User: The target is a non-specific lipid-transfer protein from Malpighiales.

Target sequence: MGKRVMMGFWAFGLIVLLMSSAKTVHGITCGGALIALQPCLSFLVGIDPSPDASCCQAVASINQQANTKEIRQQLCQCFKQSGSSFGVQPEKAKQIPDLCHVQVPVPIDPNVDCST

Starting nanobody, numbered sequentially along its chain: QVQLVESGGGLVQAGGSLRLSCAASGFTENIQLFAWFRRAPGKEREFVAAIFVSNGYSFYTDSVKGRFTISRDHAKNTVSLQMNSLRPEDTAVYYCAALRVSENSDDFGTYWGQGTRVTVSA

Structure prediction before any mutation:
Amino acid sequence: MGKRVMMGFWAFGLIVLLMSSAKTVHGITCGGALIALQPCLSFLVGIDPSPDASCCQAVASINQQANTKEIRQQLCQCFKQSGSSFGVQPEKAKQIPDLCHVQVPVPIDPNVDCST
Amino acid sequence: QVQLVESGGGLVQAGGSLRLSCAASGFTENIQLFAWFRRAPGKEREFVAAIFVSNGYSFYTDSVKGRFTISRDHAKNTVSLQMNSLRPEDTAVYYCAALRVSENSDDFGTYWGQGTRVTVSA
Repeated sequence: MGKRVMMGFWAFGLIVLLMSSAKTVHGITCGGALIALQPCLSFLVGIDPSPDASCCQAVASINQQANTKEIRQQLCQCFKQSGSSFGVQPEKAKQIPDLCHVQVPVPIDPNVDCST
Repeated sequence: QVQLVESGGGLVQAGGSLRLSCAASGFTENIQLFAWFRRAPGKEREFVAAIFVSNGYSFYTDSVKGRFTISRDHAKNTVSLQMNSLRPEDTAVYYCAALRVSENSDDFGTYWGQGTRVTVSA
């Protein structure tokens, strides 16, 4: 039962796979990534038992677009800050790579060290 | 930035209903989600319900499913929580929250109201 749910998952459920910042043309933004990961929200807060196909597709697409160290570090910081604010369950976030079959993903874990 | 003001709290007997409202004002473009949280006396704040602005999808913590309904009035920039079949354990201060994020930005903002008290008597 989901008695441990602390949080709307907004921080992780609002990720859009679009590049469109006036700051840059070669990378996905924090806001875009947060909007694109909306389908993952109910899993990461502990309401759904597993991520659905839309969630896993979004994770894979973000991982593919995070193709530089700078973008990966930026998204890592983005997910860390937003997850902390909305109570993403770290144990659920850690399951995403295995459940979605994604190799070397950008970490979604609010406890990660982003200096990779 | 964004201001959120809750209203509609009060005293109600078990089995009764209340409707909470949250009015959003200020820089409200790009709010992507509204949520309700609650804090019972002596307890940590807990998630109650959320609604996505873009498509209206909503979800609830297990203890309120079937009794509470979150809804949004886009024209009035308000979010409501209809609470039916209230129980004494629903007694808490209820907080409205909003997440503002733009797909074109690396910044995001989380905003909270001051809360409205709900007391459910046995």

Reply: Every structure and binding effect here is a computed prediction, not a measurement.

User: Is predicted binding better after the binder mutations Gln32Lys and Phe52Leu, or not?

Reply: Not better; it's predicted to be worse. In the starting binder, Gln32 in CDR1 rests against target Ile35, and Phe52 in CDR2 against target Gln38. The pair adds a charge and removes an aromatic ring, and the variant has no reliable placement to show which matters. The starting design remains the template.

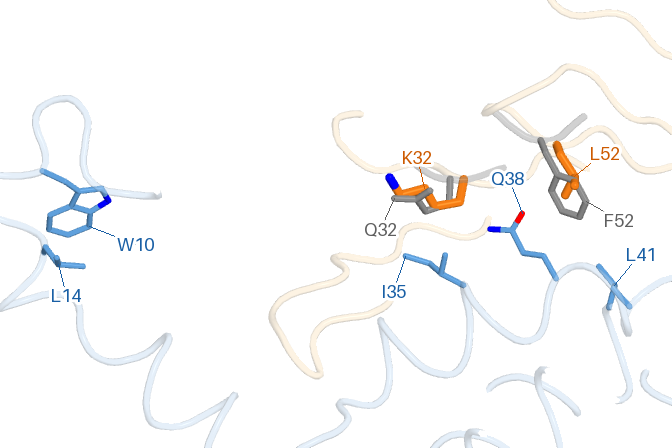
Phe52Leu and Gln32Lys, with old side chains gray, new ones orange, and target residues, including Ile35, Gln38 and Leu41, blue. Only one of the repeated predictions is pictured each time, with dashes for its possible hydrogen bonds; the description keeps to bonds found in a majority of the models.

User: Can you tell me whether Leu99Ile with Glu103Thr damages the interface?

Reply: Yes, predicted binding suffers. In the template's CDR3, Leu99 touches target Phe86, while the backbone of Glu103 hydrogen-bonds to target Thr29 and Gly32. Both replacements branch close to the backbone and might reshape the loop, but the variant's pose is uncertain.

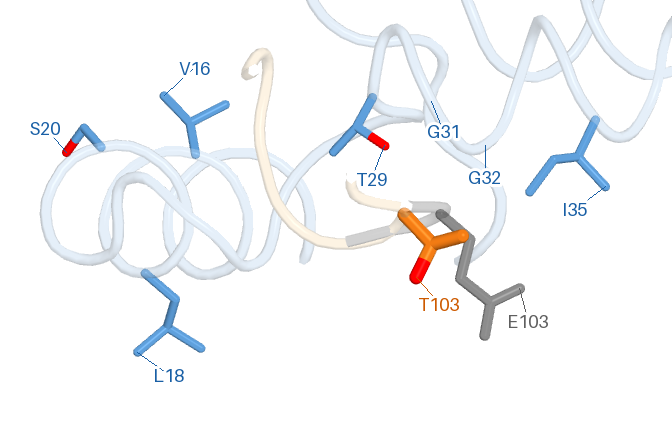
Glu103Thr with target Thr29, Gly31, Gly32 and Ile35.

User: Do Ser105Asp and Asp106Tyr reduce the binder's predicted affinity?

Reply: Yes, computed affinity seems to decrease. Binder Ser105 shares a backbone hydrogen bond with target Gly31, and binder Asp106 bonds to the backbone of target Cys30. Moving the charge and adding a ring may disturb this close approach, though the new contacts cannot be established.

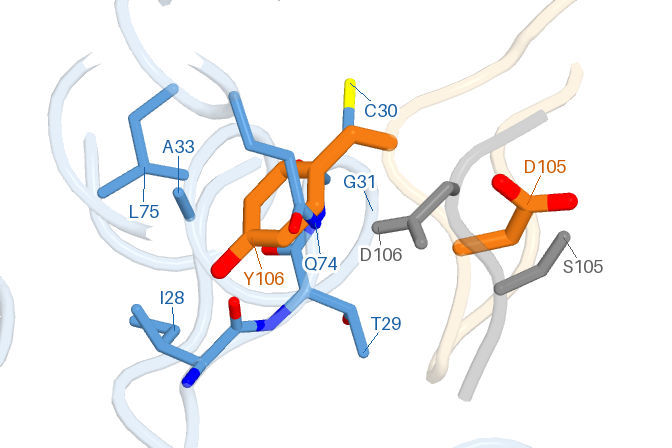
Asp106Tyr and Ser105Asp overlaid on the template's pose, with target Cys30, Gly31 and Gln74.

User: Is the Leu33Phe, Ser105Leu variant expected to bind less well than the template?

Reply: Yes, weaker binding is predicted. Binder Leu33 only grazes target Leu41, and binder Ser105 meets target Gly31 through its backbone. Both side chains grow, so crowding is possible, but there is no dependable pose to confirm it.

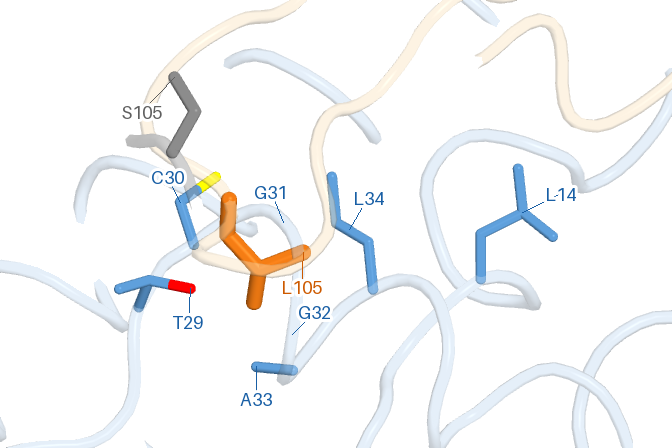
Ser105Leu laid onto the template's pose, with target Thr29, Cys30 and Gly31.

User: Is computed binding better after Leu99Tyr and Glu103Asp, or not?

Reply: No, it's modelled as worse. A large polar ring replaces the leucine beside target Phe86, and a shorter acid replaces the glutamate whose backbone meets target Thr29 and Gly32. The variant cannot be placed with confidence, and either mutation could be responsible.

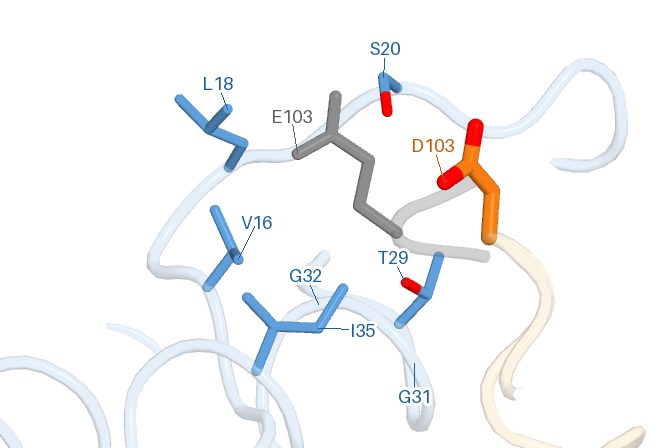
Glu103Asp superimposed on the template's pose, with target Thr29, Gly32 and Ile35.

User: Would Val101Lys with Thr110Asn damage the interface?

Reply: Yes, binding is expected to suffer. Binder Val101 lies against target Gly31 and Leu34, and binder Thr110 against target Ser85 and Phe86. A charge and an amide plausibly suit those largely nonpolar contacts poorly, although the new arrangement is unresolved.

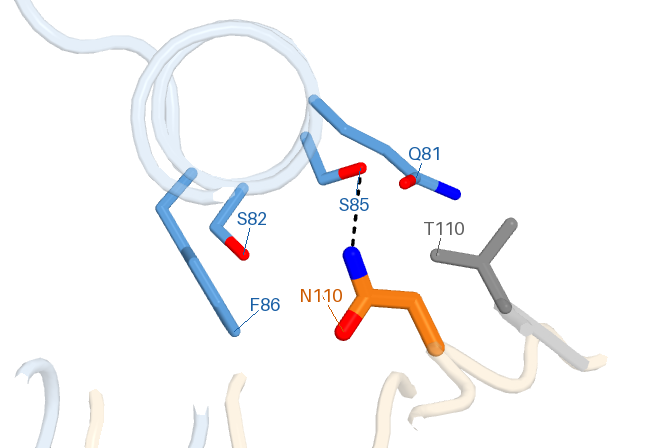
Thr110Asn with target Gln81, Ser82, Ser85 and Phe86.

User: Does Glu29Phe reduce modelled affinity for the target?

Reply: No, predicted affinity seems to increase, and this design becomes the template. Neither side chain at this CDR1 position makes a lasting target contact, so direct packing doesn't explain it. Elsewhere, target Thr29 gains a hydrogen bond with the backbone of binder Ser105 and contact with binder Asp106, suggesting an indirect effect.

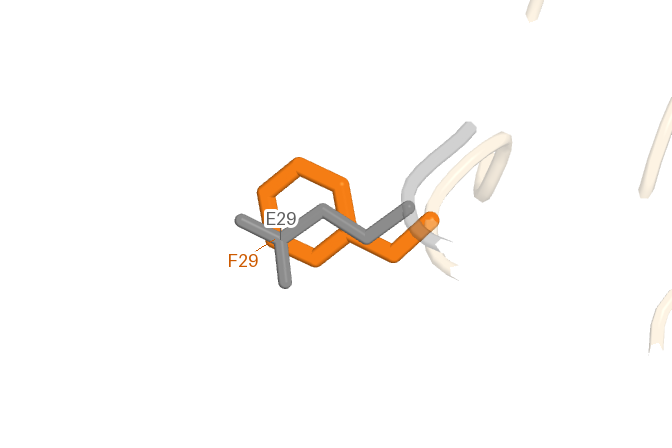
Glu29Phe, with no target residue near enough to draw.

User: Is weaker binding predicted for Leu33Ala with Phe108Trp?

Reply: Yes, far weaker binding is expected. In this template, Leu33 contacts target Leu41 and Phe86, while Phe108 in CDR3 sits among target Cys30, Leu34, Gln81 and Ser82. Shrinking one hydrophobic residue and enlarging the other may spoil the fit, but no trustworthy pose shows how.

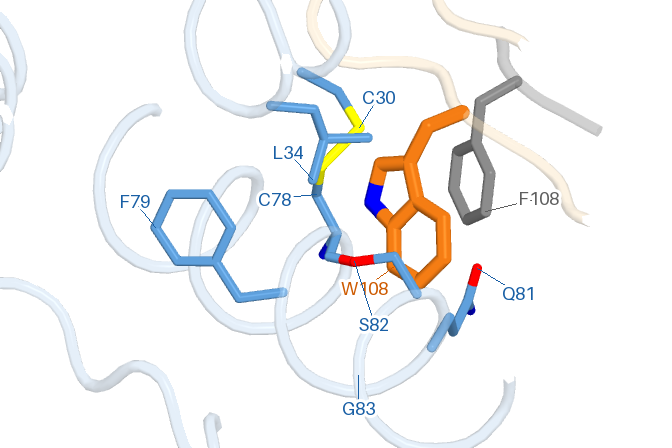
Phe108Trp overlaid on the template's pose, with target Cys30, Leu34, Gln81 and Ser82.

User: Is predicted binding better after Leu99Arg and Glu103Pro, or not?

Reply: Better, yes, by prediction, and both are carried forward. Binder Arg99 still touches target Phe86. Binder Pro103 preserves the backbone bonds to target Thr29 and Gly32 and adds contact with target Ile35; its ring may also stiffen the loop. Meanwhile, binder Gln32 leaves target Ile35 to hydrogen-bond with target Gln38 and the Leu34 backbone, and binder Leu33 loses target Leu41. Neither mutation can be credited alone.

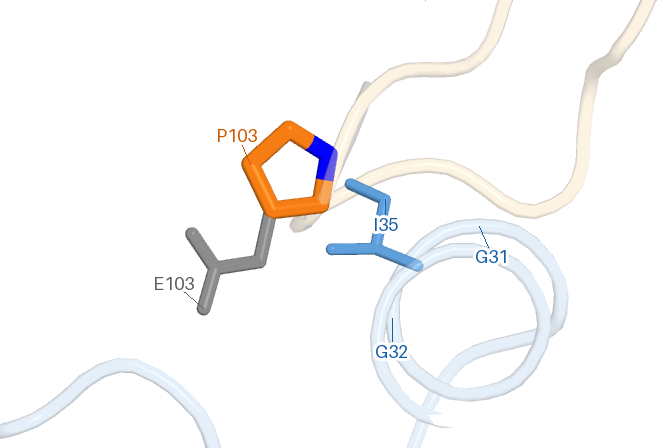
Glu103Pro with target Gly31, Gly32 and Ile35.

User: Could you tell me whether Tyr57Phe harms the interface?

Reply: Yes, modelled binding suffers greatly. Binder Tyr57 in CDR2 has no consistent target contact, and the variant has no reliable pose, so the contacts offer no explanation. The lost hydroxyl might support the binder's own structure.

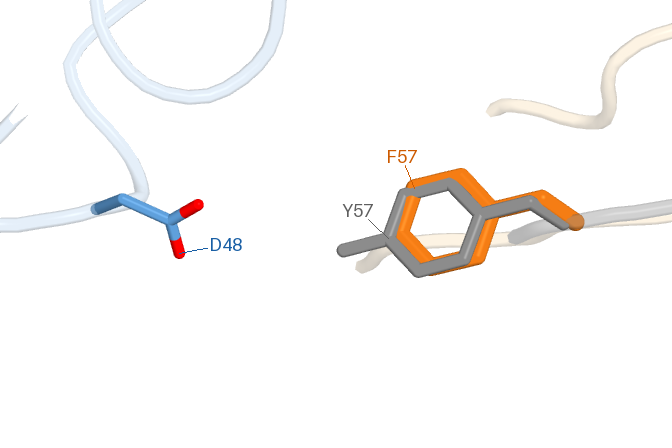
Tyr57Phe laid onto the template's pose, with target Asp48.

User: Do Ser102Asp and Thr110Val lower predicted affinity?

Reply: No, computed affinity seems to rise, making this the template. Binder position 102 only brushes target Gly31 and Gly32, before and after. Binder Val110 gives up threonine's hydrogen bond to target Ser85 but stays against both that serine and target Phe86. A nonpolar side chain may suit the ring better, though the new aspartate could also contribute.

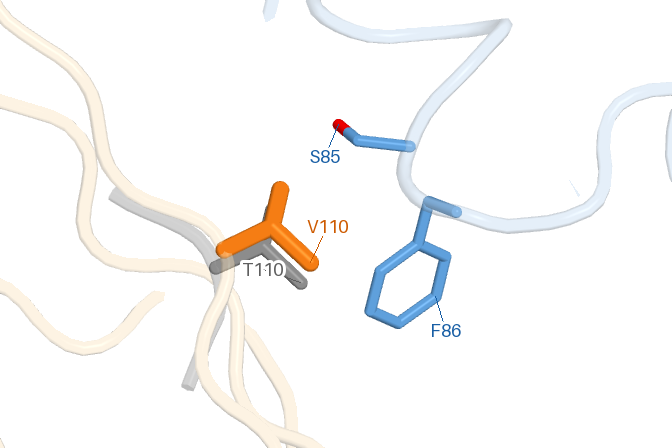
Thr110Val with target Ser85 and Phe86.

User: Would the Gln32Leu, Arg99Leu variant be expected to bind less well?

Reply: Yes, weaker binding is predicted. Binder Leu32 touches target Ile35 and Gln38 but cannot make glutamine's hydrogen bonds to target Gln38 and the Leu34 backbone. Binder Leu99 settles against target Phe86, which arginine only skims in this template, and binder Val101 loses target Gly31. The missing bonds are a plausible cause, but the mutations aren't separated.

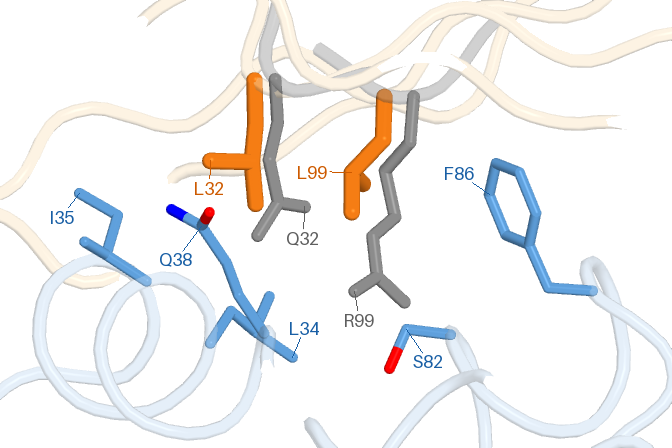
Gln32Leu and Arg99Leu with target Leu34, Ile35, Gln38 and Phe86.

User: Is modelled binding better after Phe108Gln, or not?

Reply: No, it's predicted to be far worse. The binder's ring spans target Cys30, Leu34, Gln81 and Ser82, whereas glutamine retains only Leu34. Binder Ser54 and Arg99 gain hydrogen bonds to target Gln38 and Ser82 respectively, but these apparently cannot replace a broad aromatic surface bridging the target's helices.

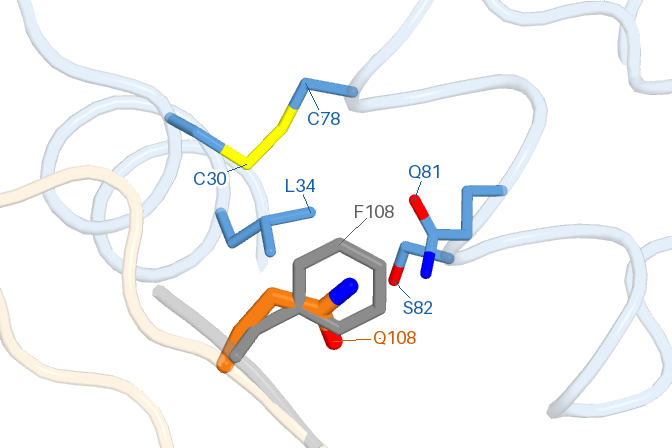
Phe108Gln with target Cys30, Leu34, Gln81 and Ser82.

User: Can you say whether Phe59Val damages the interface?

Reply: Yes, predicted binding suffers badly. Binder Phe59 in CDR2 covers target Leu41, Ser42 and Ile47, while valine reaches only the serine. Being hydrophobic is probably insufficient here without the reach to meet the target's nonpolar side chains.

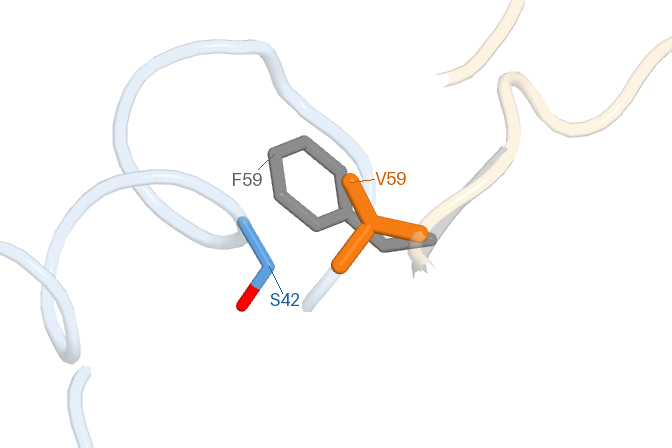
Phe59Val with target Ser42, the old binder laid onto the new pose.

User: Does Arg99Phe reduce computed affinity?

Reply: Yes, modelled affinity seems to fall sharply. Phenylalanine lies against target Phe86, where arginine lightly touches target Leu34, Ser82 and Phe86. However, binder Gln32 shifts to target Ile35, losing its bonds to target Gln38 and the Leu34 backbone. This single mutation suggests that arginine supports a pose in which CDR1 can make those bonds.

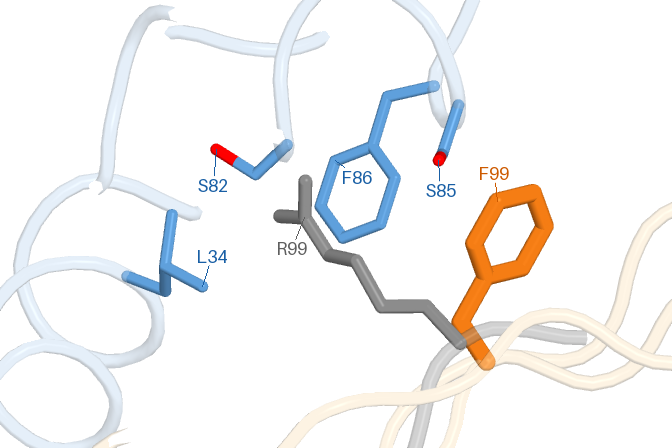
Arg99Phe with target Leu34, Ser82, Ser85 and Phe86.

User: Is Asp106Tyr alone predicted to weaken binding relative to the template?

Reply: Yes, much weaker binding is expected. Binder Asp106 hydrogen-bonds to target Gln74 and the Cys30 backbone. Tyrosine keeps a bond to target Gln74, bonds to the target's Ile28 backbone instead, and lies along target Thr29, Cys30 and Gln74. Those contacts don't readily explain the drop; aspartate's charge, compactness or particular backbone bond may matter.

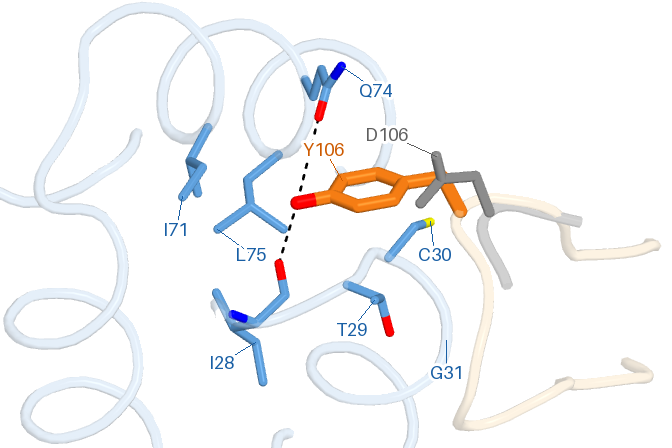
Asp106Tyr with target Ile28, Thr29, Cys30 and Gln74.

User: On the current template, is predicted binding better after Leu33Ala and Phe108Trp, or not?

Reply: Better, yes, as computed, and this becomes the template. Binder Ala33 still touches target Phe86. Binder Trp108 keeps target Leu34, Gln81 and Ser82, exchanging Cys30 for Ser85. Binder Phe37 gains target Gly87 and binder Ser54 bonds to target Gln38, while binder Pro103 and Val110 lose target Ile35 and Ser85 respectively.

The same pair is predicted to be far worse before Arg99, Asp102, Pro103 and Val110 enter the binder, so its effect appears to depend on the surrounding CDR3.

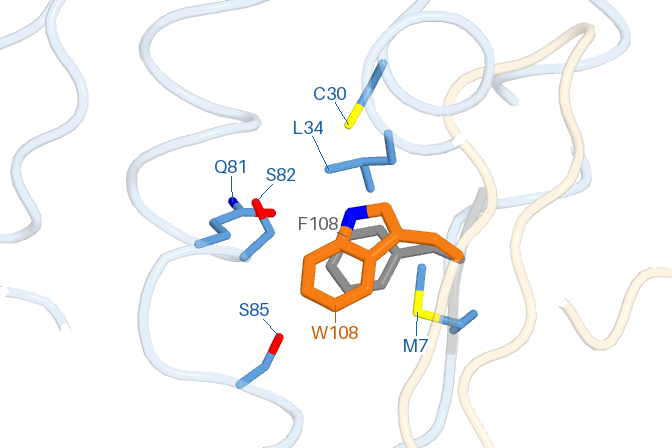
Phe108Trp with target Leu34, Gln81, Ser82 and Ser85, the old binder laid onto the new pose.

User: Would Gly109Arg with Tyr111Arg damage the interface?

Reply: Yes, binding is predicted to suffer severely. Neither CDR3 residue holds a steady target contact in the template, and the variant's placement is uncertain, so contacts don't explain it. Long, positively charged side chains might distort the loop around binder Trp108 and Val110.

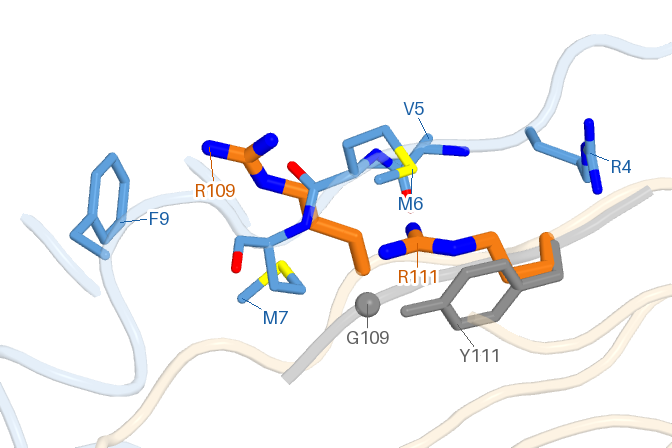
Gly109Arg and Tyr111Arg overlaid on the template's pose, with target Arg4, Val5, Met6, Met7 and Phe9.

User: Which design ranks highest, and what does this target want from a binder?

Reply: The best carries Glu29Phe, Leu33Ala, Leu99Arg, Ser102Asp, Glu103Pro, Phe108Trp and Thr110Val. It is predicted to bind far better than the start, with a confidently modelled interface.

Its sequence: QVQLVESGGGLVQAGGSLRLSCAASGFTFNIQAFAWFRRAPGKEREFVAAIFVSNGYSFYTDSVKGRFTISRDHAKNTVSLQMNSLRPEDTAVYYCAARRVDPNSDDWGVYWGQGTRVTVSA

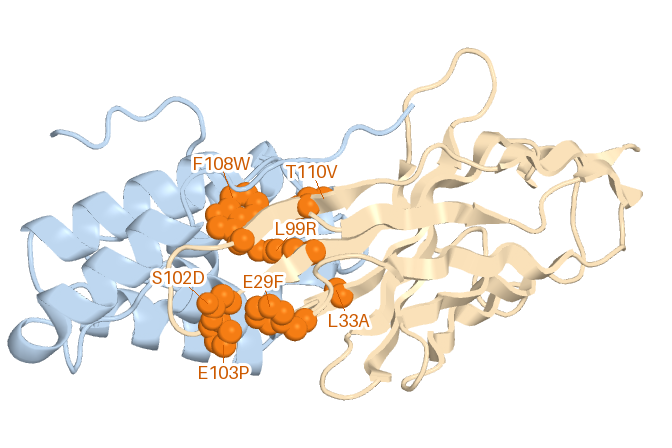
The whole final complex, with the target pale blue, the binder pale orange and side chains that differ from the start as orange spheres.

The predictions favor large aromatic side chains at binder position 108, against target Leu34, Gln81 and Ser82, and at binder position 59, over target Leu41 and Ile47. Target Phe86 is enclosed by the binder's Ala33, Ala35, Phe37, Ala97, Arg99 and Val110, while binder Phe47, Phe52 and Val101 extend the nonpolar packing elsewhere.

They also favor specific hydrogen bonds: binder Gln32 to target Gln38 and the Leu34 backbone, a compact Asp106 to the target's Cys30 backbone, and the backbones of binder Pro103 and Ser105 to target Thr29, Gly31 and Gly32. Binder Phe29 and Tyr57 are preferred despite lacking steady contacts.

In the binder, the predictions argue against shrinking the aromatics at 59 and 108, placing aromatic rings at 99 or 106, or introducing arginines at 109 and 111 together. Ala33 with Trp108 is favored only once CDR3 is remodelled, so a pair's result on one template may not transfer to another.